# Designing a minibinder for the Kribbella HK97 gp10 family phage protein

Target sequence: MTDIRISDNGEVKLLAARLRAMANGGLQRELATGLDKATKHLDLDVRESALEHLPKRGGLAEVVASSHIEVAKITPLRVRIIARGISQLALLNKGFVNHPTYGHRPWRFEAIAKARGWFDRPLQKSAPAVRRELERAMNRTARRIVGK

Starting binder: DEEEEDERRFRRARPRADRAFARALRSSSSSSARLDAIRSILRRSFGLQIRRRDDDDDEMTFDFTAFP

Structure prediction before any mutation:
Amino acid sequence: MTDIRISDNGEVKLLAARLRAMANGGLQRELATGLDKATKHLDLDVRESALEHLPKRGGLAEVVASSHIEVAKITPLRVRIIARGISQLALLNKGFVNHPTYGHRPWRFEAIAKARGWFDRPLQKSAPAVRRELERAMNRTARRIVGK
Amino acid sequence: DEEEEDERRFRRARPRADRAFARALRSSSSSSARLDAIRSILRRSFGLQIRRRDDDDDEMTFDFTAFP
Repeated sequence: MTDIRISDNGEVKLLAARLRAMANGGLQRELATGLDKATKHLDLDVRESALEHLPKRGGLAEVVASSHIEVAKITPLRVRIIARGISQLALLNKGFVNHPTYGHRPWRFEAIAKARGWFDRPLQKSAPAVRRELERAMNRTARRIVGK
Repeated sequence: DEEEEDERRFRRARPRADRAFARALRSSSSSSARLDAIRSILRRSFGLQIRRRDDDDDEMTFDFTAFP
């Protein structure tokens, strides 16, 4: 009845060391790797969405698609997709544009339903794939804790 | 700020996960059962959160965050 506890204690000691390694950032590192892998191409997806959904008249779709769109790692566990540097990007994402009428200013809002979600839709569409990569990272961490 | 908030949220979830892992070690008799228990705990403790900011400012942002 004594050596069996030593054998079980050895397994528990090994698993405790693996829990300690997770506490030292192993889980965070796995999640960060998975998050980065799943999001680093999303600027390209957003540019493609701009070409697909925004008006091509006047080159607007091309101007937006070539504008400042980036994937920024704010923290290892927070990735931010940013679009900036062109006025009315948010209004276009809501499906509207504001432009002058008869040269008088005030400007007129014009609805452009196709433009709605030009920024949001590709990013929302990618959420299942991002979640899947995070789950894979958690599965790898769980296997390490168990020992295979 | 956001970095400090993220670190606090991760810290709060980590001790809970550690205790749950230790419990899984003591309660499960097989490697497969332990693996499933640990996976379940991780999925409940961490996950994908999405935050959208479309303020009237000079930029739009869309965040993917890997914690509760």

All structures here are computed rather than measured, so every effect on binding is a prediction.

## Round 1

True or false: with Asp18→Pro, Leu48→Lys, Asp54→Asn and Met60→Gln, the binder binds less well than the starting design?

True, its predicted binding is far weaker. Loop residue Leu48 rests against the target's Ala127, Val130, Arg131 and Leu134, a largely nonpolar patch that lysine abandons. In strand 2, Gln60 loses methionine's contacts with target Asn93 and Trp118. Proline may also disturb helix 1, while position 54 has little contact to lose. The starting design remains the parent sequence, the one on which the next changes are made.

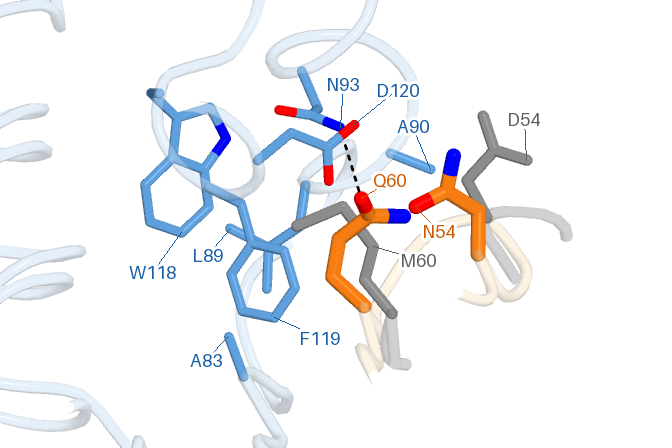
Met60→Gln and Asp54→Asn near target Ala90, Trp118 and Phe119, with old side chains gray, new ones orange and target residues blue. Here and below, any dashes link polar atoms that lie close in one sampled model; the text goes by what most predictions agree on, which may be fewer bonds.

## Round 2

If I introduce Phe10→His and Phe21→Tyr, what happens to binding?

Predicted binding stays about level. In helix 1, His10 lets go of target Gln28 and Leu77, and position 21 moves from target Leu19 and Ile145 to Leu15. The binder's Glu2 and Asp6 also lose salt bridges. The contacts do not explain why this costs so little. Neither change is kept.

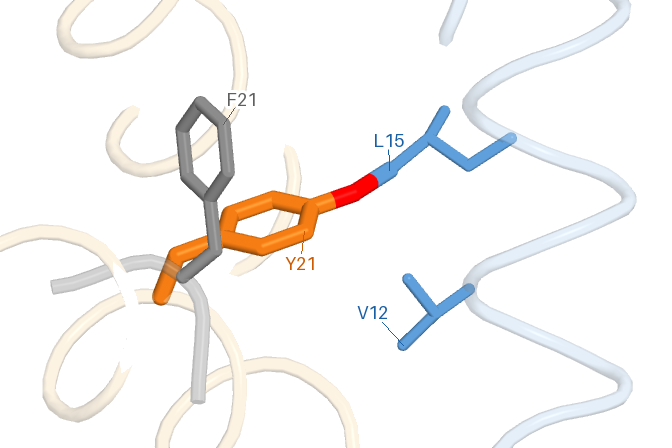
Phe21→Tyr beside target Val12 and Leu15, with the old binder overlaid on the new pose.

## Round 3

Should the variant with Glu59→Asn and Thr65→Ile bind worse than the parent sequence?

No, it is predicted to bind better. Both changes lie in strand 2. Asn59 keeps contact with target Arg84 but leaves Ile82, and Ile65 lies against target Arg78 as threonine does. Isoleucine suits a strand and may better cover the arginine's nonpolar stem, though no new contact accounts for the gain. Both changes are carried forward.

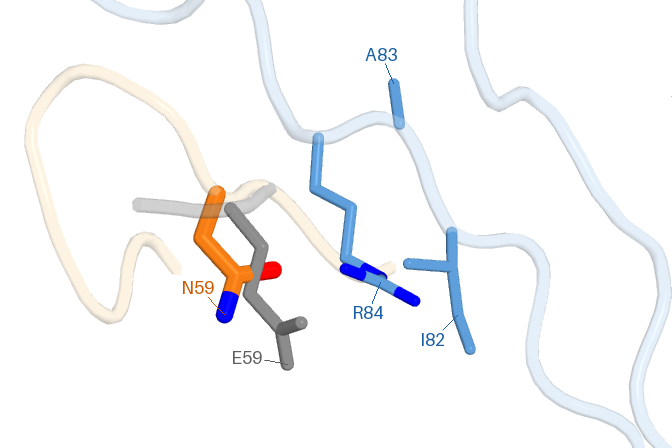
Glu59→Asn beside target Ile82, Ala83 and Arg84.

## Round 4

True or false: Asp18→Arg, Phe21→Ile, Phe62→Tyr and Phe67→Val together weaken binding?

False, modelled binding improves. In helix 1, Arg18 settles against target Leu19, which aspartate only grazes, despite the positive charge of nearby target Arg20. Ile21, Tyr62 and Val67 keep their predecessors' partners. Elsewhere, binder Arg14 regains a hydrogen bond to target Ala23, and binder Arg34 a salt bridge to target Glu11. No single change can take the credit, and all four enter the parent sequence.

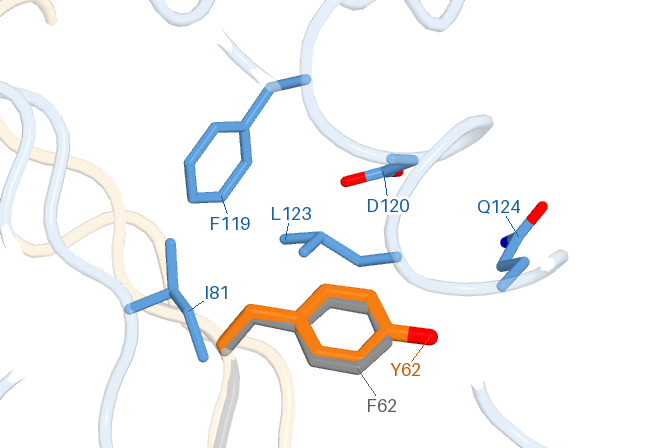
Phe62→Tyr among target Ile81, Phe119, Leu123 and Gln124.

## Round 5

Suppose I make Arg39→Gln, Leu42→Ile, Leu48→Met and Asp58→Gln. How does binding respond?

Computed binding decreases. In helix 2, position 39 trades target Asn139 for Ala142, and position 42 trades target Thr141 for Leu27 and Ala142. Met48 covers the same patch as leucine, while Gln58 adds target Ile86 and Ser87. Hydrogen bonds lost by binder Arg14 and Asp57 may outweigh the additions, but the cause is unclear. The parent sequence stands.

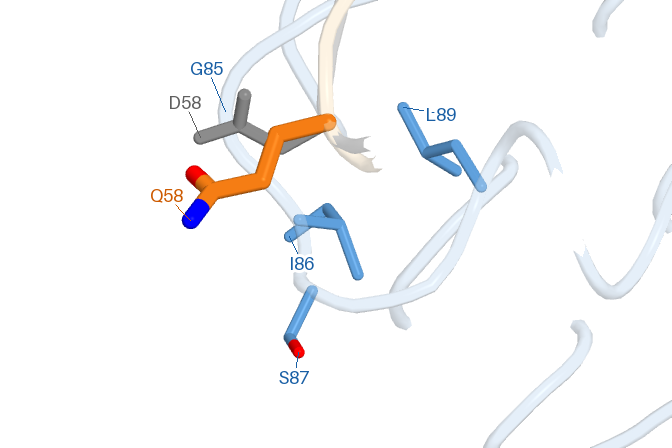
Asp58→Gln beside target Gly85, Ile86 and Ser87.

## Round 6

Should we expect Arg34→Leu with Met60→Leu to bind worse than the parent sequence?

Yes, the prediction is worse. Leu34, in helix 2, touches target Val146 but gives up the salt bridge to Glu11. Leu60 retains all of methionine's partners, which makes the lost charge pair the likelier cause, although binder Arg52, Asp54 and Asp57 also shed contacts. Both changes are dropped.

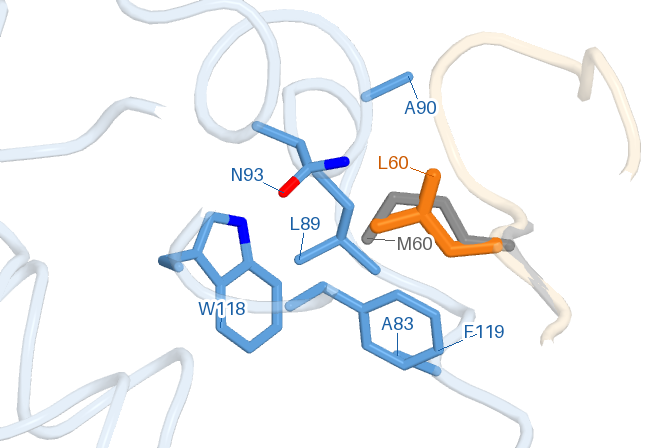
Met60→Leu among target Leu89, Ala90, Trp118 and Phe119.

## Round 7

True or false: with Arg14→Leu and Thr61→Leu, the binder no longer matches the parent sequence for binding strength?

Its strength does not fall; it is predicted to bind better now. Leu14, in helix 1, stays against target Ala23 without arginine's hydrogen bond. In strand 2, Leu61 keeps target Arg80 and also reaches Ile82. Better matching of nonpolar surfaces may explain the gain, though neither change is tested alone. Both are carried forward.

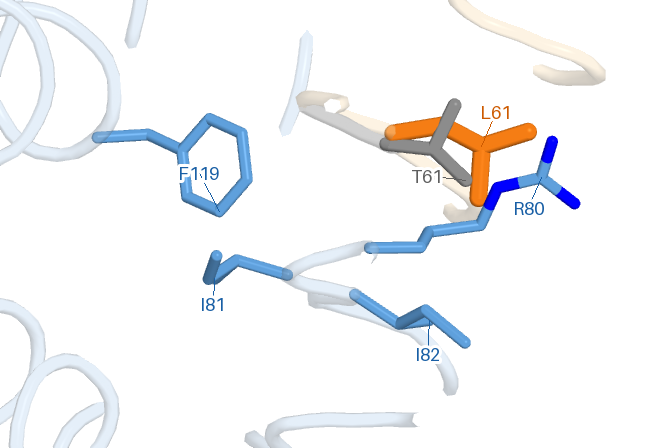
Thr61→Leu beside target Arg80, Ile81 and Ile82.

## Round 8

What happens if I introduce Phe10→Leu, Ile21→Phe, Arg34→Phe and Asp58→Lys?

Predicted binding falls sharply. In helix 1, the smaller Leu10 loses target Leu27 and Leu77, and Phe21 loses target Met22. Phe34 meets target Leu15 and Val146 but cannot form the salt bridge to Glu11. Lys58 loses the loop's backbone hydrogen bond to target Gly85. These losses probably add up, and the variant is discarded.

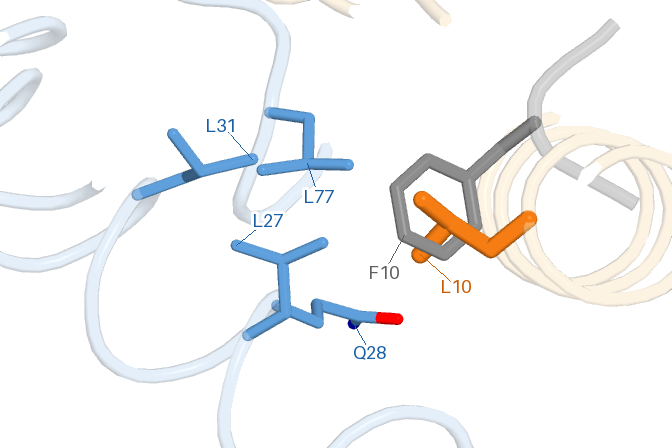
Phe10→Leu near target Leu27, Gln28, Leu31 and Leu77.

## Round 9

Would a design carrying Leu35→Phe and Arg43→Ile bind worse than the parent sequence?

No, its predicted binding is about the same. Along helix 2, Phe35 keeps target Ala142 and Arg143 while exchanging Val146 for Asn139. Ile43 leans on target Glu135 and Met138, which arginine only brushes. The extra contact brings no evident benefit, and the parent sequence is retained.

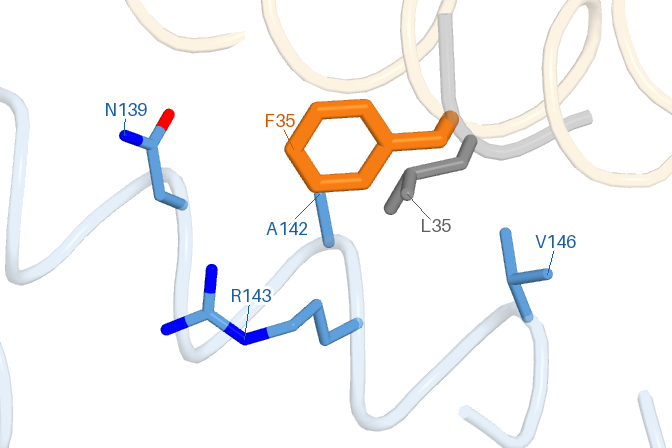
Leu35→Phe against target Asn139, Ala142, Arg143 and Val146.

## Round 10

True or false: Ile21→Ala, Leu42→Val, Asp54→Gln and Asp58→Glu make a weaker binder?

True, and by a large margin in the prediction. Ala21 no longer reaches target Met22, and Val42 keeps target Met138 but loses Thr141. Gln54 and Glu58 pick up target Ala90 and Ser87, respectively. Shortening a nonpolar side chain on each helix may leave the interface underfilled. None of these changes is kept.

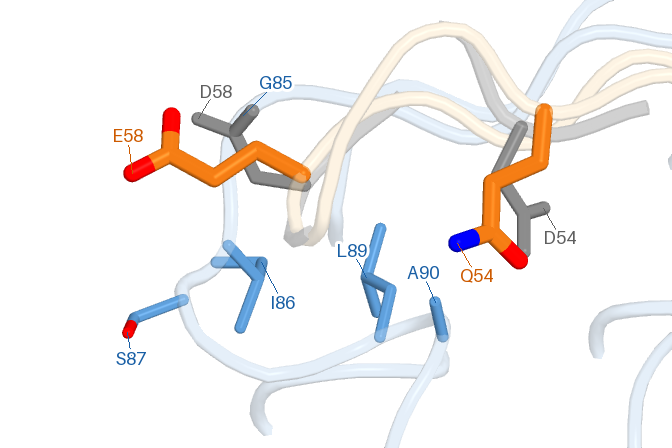
Asp58→Glu and Asp54→Gln near target Gly85, Ser87 and Ala90.

## Round 11

If I make Glu2→Asp and Arg18→Gln, where does binding go?

It is expected to stay put. At the start of helix 1, Asp2 preserves the salt bridges to target Arg78 and Arg80, so a shorter acid seems sufficient. Gln18 removes a positive charge near target Arg20 and lies against Leu19, Met22 and Ala23, with no clear net gain. The parent sequence is unchanged.

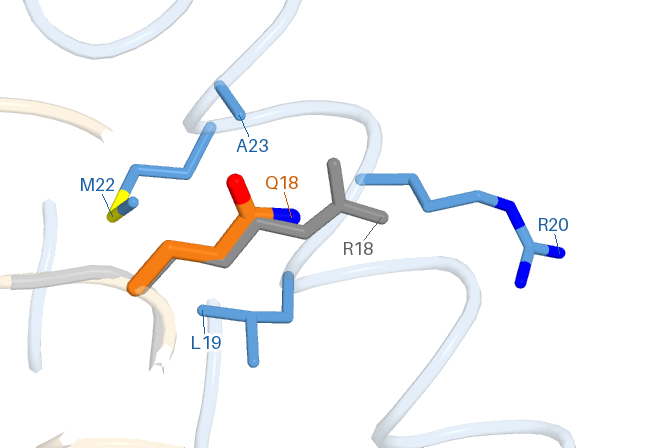
Arg18→Gln beside target Leu19, Arg20, Met22 and Ala23.

## Round 12

Should the Met60→Leu and Tyr62→Phe variant bind worse than the parent sequence?

No, the two are modelled as roughly equal. Both strand residues keep their backbone hydrogen bonds and their neighbours around target Phe119. Tyrosine's hydroxyl looks dispensable, and the tolerance of Leu60 here points further toward Arg34→Leu as the trouble in round 6. Neither change is adopted.

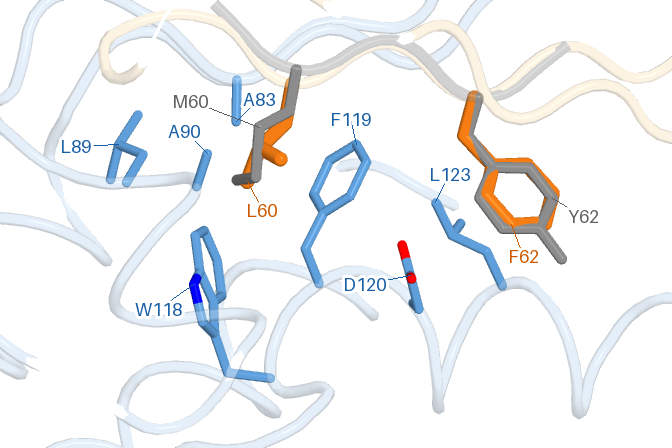
Met60→Leu and Tyr62→Phe near target Leu89, Trp118, Phe119 and Leu123.

## Round 13

True or false: with Leu48→Phe and Arg52→Glu, the binder holds the target less well?

True, computed binding is weaker. In strand 1, Arg52 lies against target Phe119 and forms a salt bridge with Asp120. Glutamate loses both and puts acid beside acid, a plausible source of repulsion. Phe48 keeps leucine's partners, though its bulk could also contribute. The parent sequence stays.

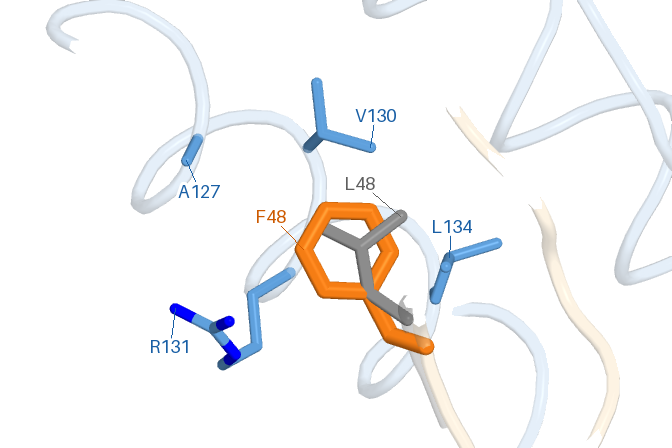
Leu48→Phe against target Ala127, Val130, Arg131 and Leu134.

## Round 14

Suppose I introduce Glu2→His, Glu3→Met, Ile38→Leu and Arg43→His. What happens to binding?

Predicted binding holds steady. His2 replaces the salt bridges to target Arg78 and Arg80 with a hydrogen bond to the latter. Met3 and Leu38 keep the existing contacts, while His43 gains a hydrogen bond to target Asn139. Gains and losses may cancel, and the changes are set aside.

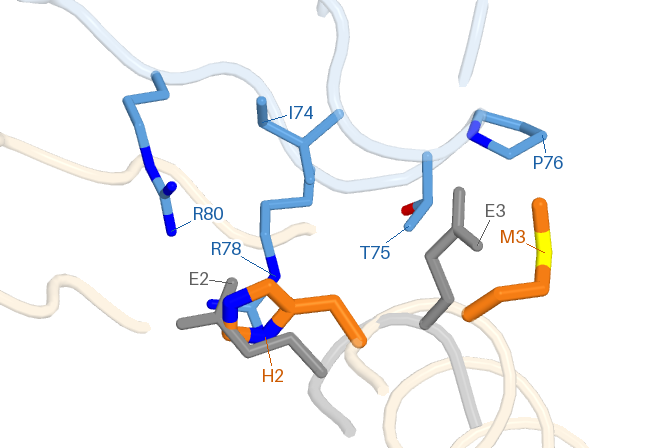
Glu2→His and Glu3→Met near target Thr75, Arg78 and Arg80.

## Round 15

Should we expect weaker binding from Ile21→Ala with Leu35→Phe?

No, the prediction is close to that of the parent sequence. Ala21 leaves target Met22 and only skims Leu19, while Phe35 again shifts toward target Asn139. Alanine's tolerance here casts suspicion on Leu42→Val in round 10, without isolating it. Neither change is kept.

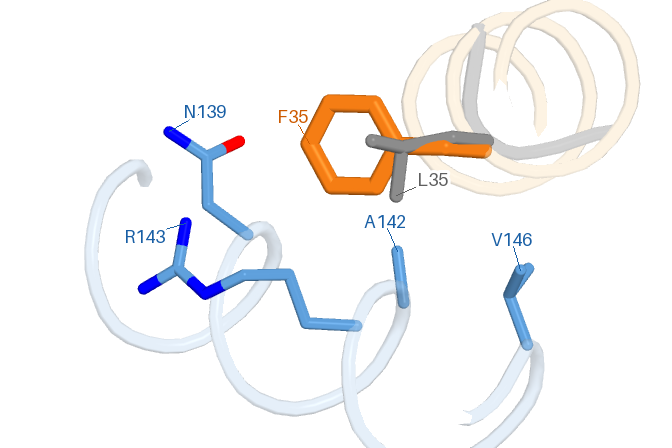
Leu35→Phe beside target Asn139, Ala142, Arg143 and Val146.

## Round 16

True or false: Phe64→Tyr and Val67→Leu leave binding below that of the parent sequence?

False, it is predicted to be about as good. Tyr64, in strand 2, remains among the target's Thr39, Leu42, Ile81 and Val130. It loses packing against target Leu123 and Ala127 but hydrogen-bonds to the Leu123 backbone, which may compensate. Leu67 makes firmer contact with target Leu77. The parent sequence is retained.

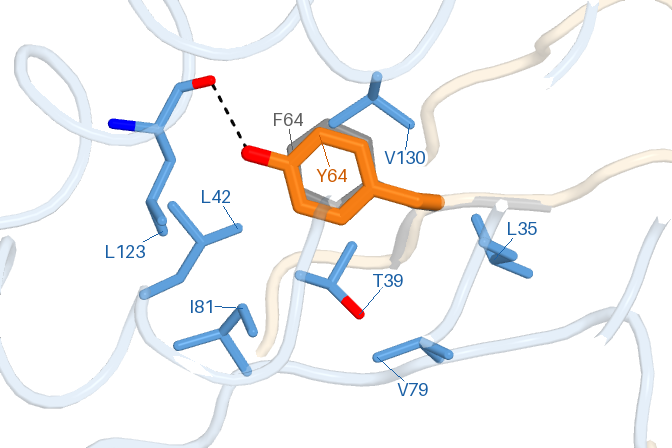
Phe64→Tyr among target Thr39, Leu42, Ile81, Leu123 and Val130.

## Round 17

What happens to binding if I make Arg39→Leu, Arg53→Ser, Asp58→Gly and Asp63→Ser?

Modelled binding hardly moves. Leu39 extends from target Asn139 onto Met138 and Ala142, and Ser53 removes a positive charge near target Arg80. In exchange, Gly58 releases target Gly85, and Ser63 swaps salt bridges to target Arg78 and Arg80 for a hydrogen bond to Arg80. These effects may balance, and the changes are not kept.

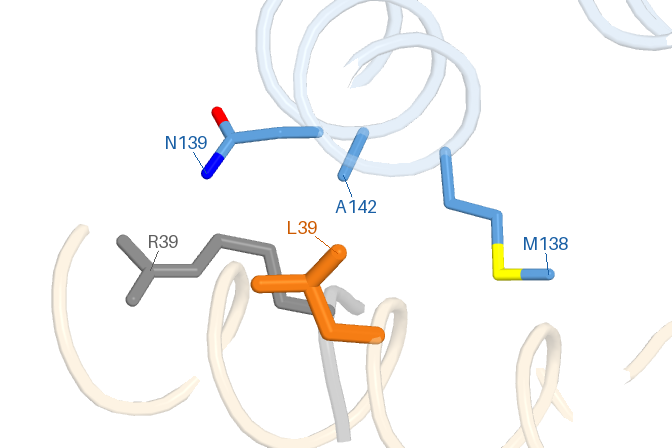
Arg39→Leu beside target Met138, Asn139 and Ala142.

## What this target wants from a binder

The best design emerges in round 7 and is predicted to bind far better than the start. It carries Arg14→Leu, Asp18→Arg, Phe21→Ile, Glu59→Asn, Thr61→Leu, Phe62→Tyr, Thr65→Ile and Phe67→Val.

Final binder: DEEEEDERRFRRALPRARRAIARALRSSSSSSARLDAIRSILRRSFGLQIRRRDDDDDNMLYDFIAVP

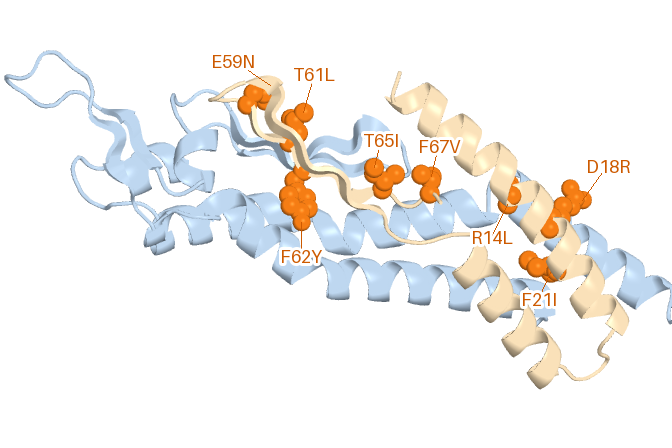
The final complex, with the target pale blue, the binder pale orange and side chains that differ from the start shown as orange spheres.

The predictions favor a binder strand that pairs with the target backbone from Leu77 to Ala83. It carries methionine or leucine at 60 and phenylalanine or tyrosine at 62 and 64, filling largely nonpolar sites. Leu61 and Ile65 on this strand, and Leu14 in helix 1, each belong to a favorable pair of changes. Against the target helix running through Val130 and Met138, the predictions favor leucine at binder positions 42 and 48. Every variant replacing either fares worse, though always alongside other changes.

Among charges, the predictions favor binder Arg34 facing target Glu11 and binder Arg52 facing target Asp120. The binder's acids at 2 and 63 appear replaceable, and positions 21, 35 and 43 allow some variety. The changes to avoid, as far as grouped changes can show, are a nonpolar residue at 34, an acid at 52, a charge at 48 and a shorter side chain at 42.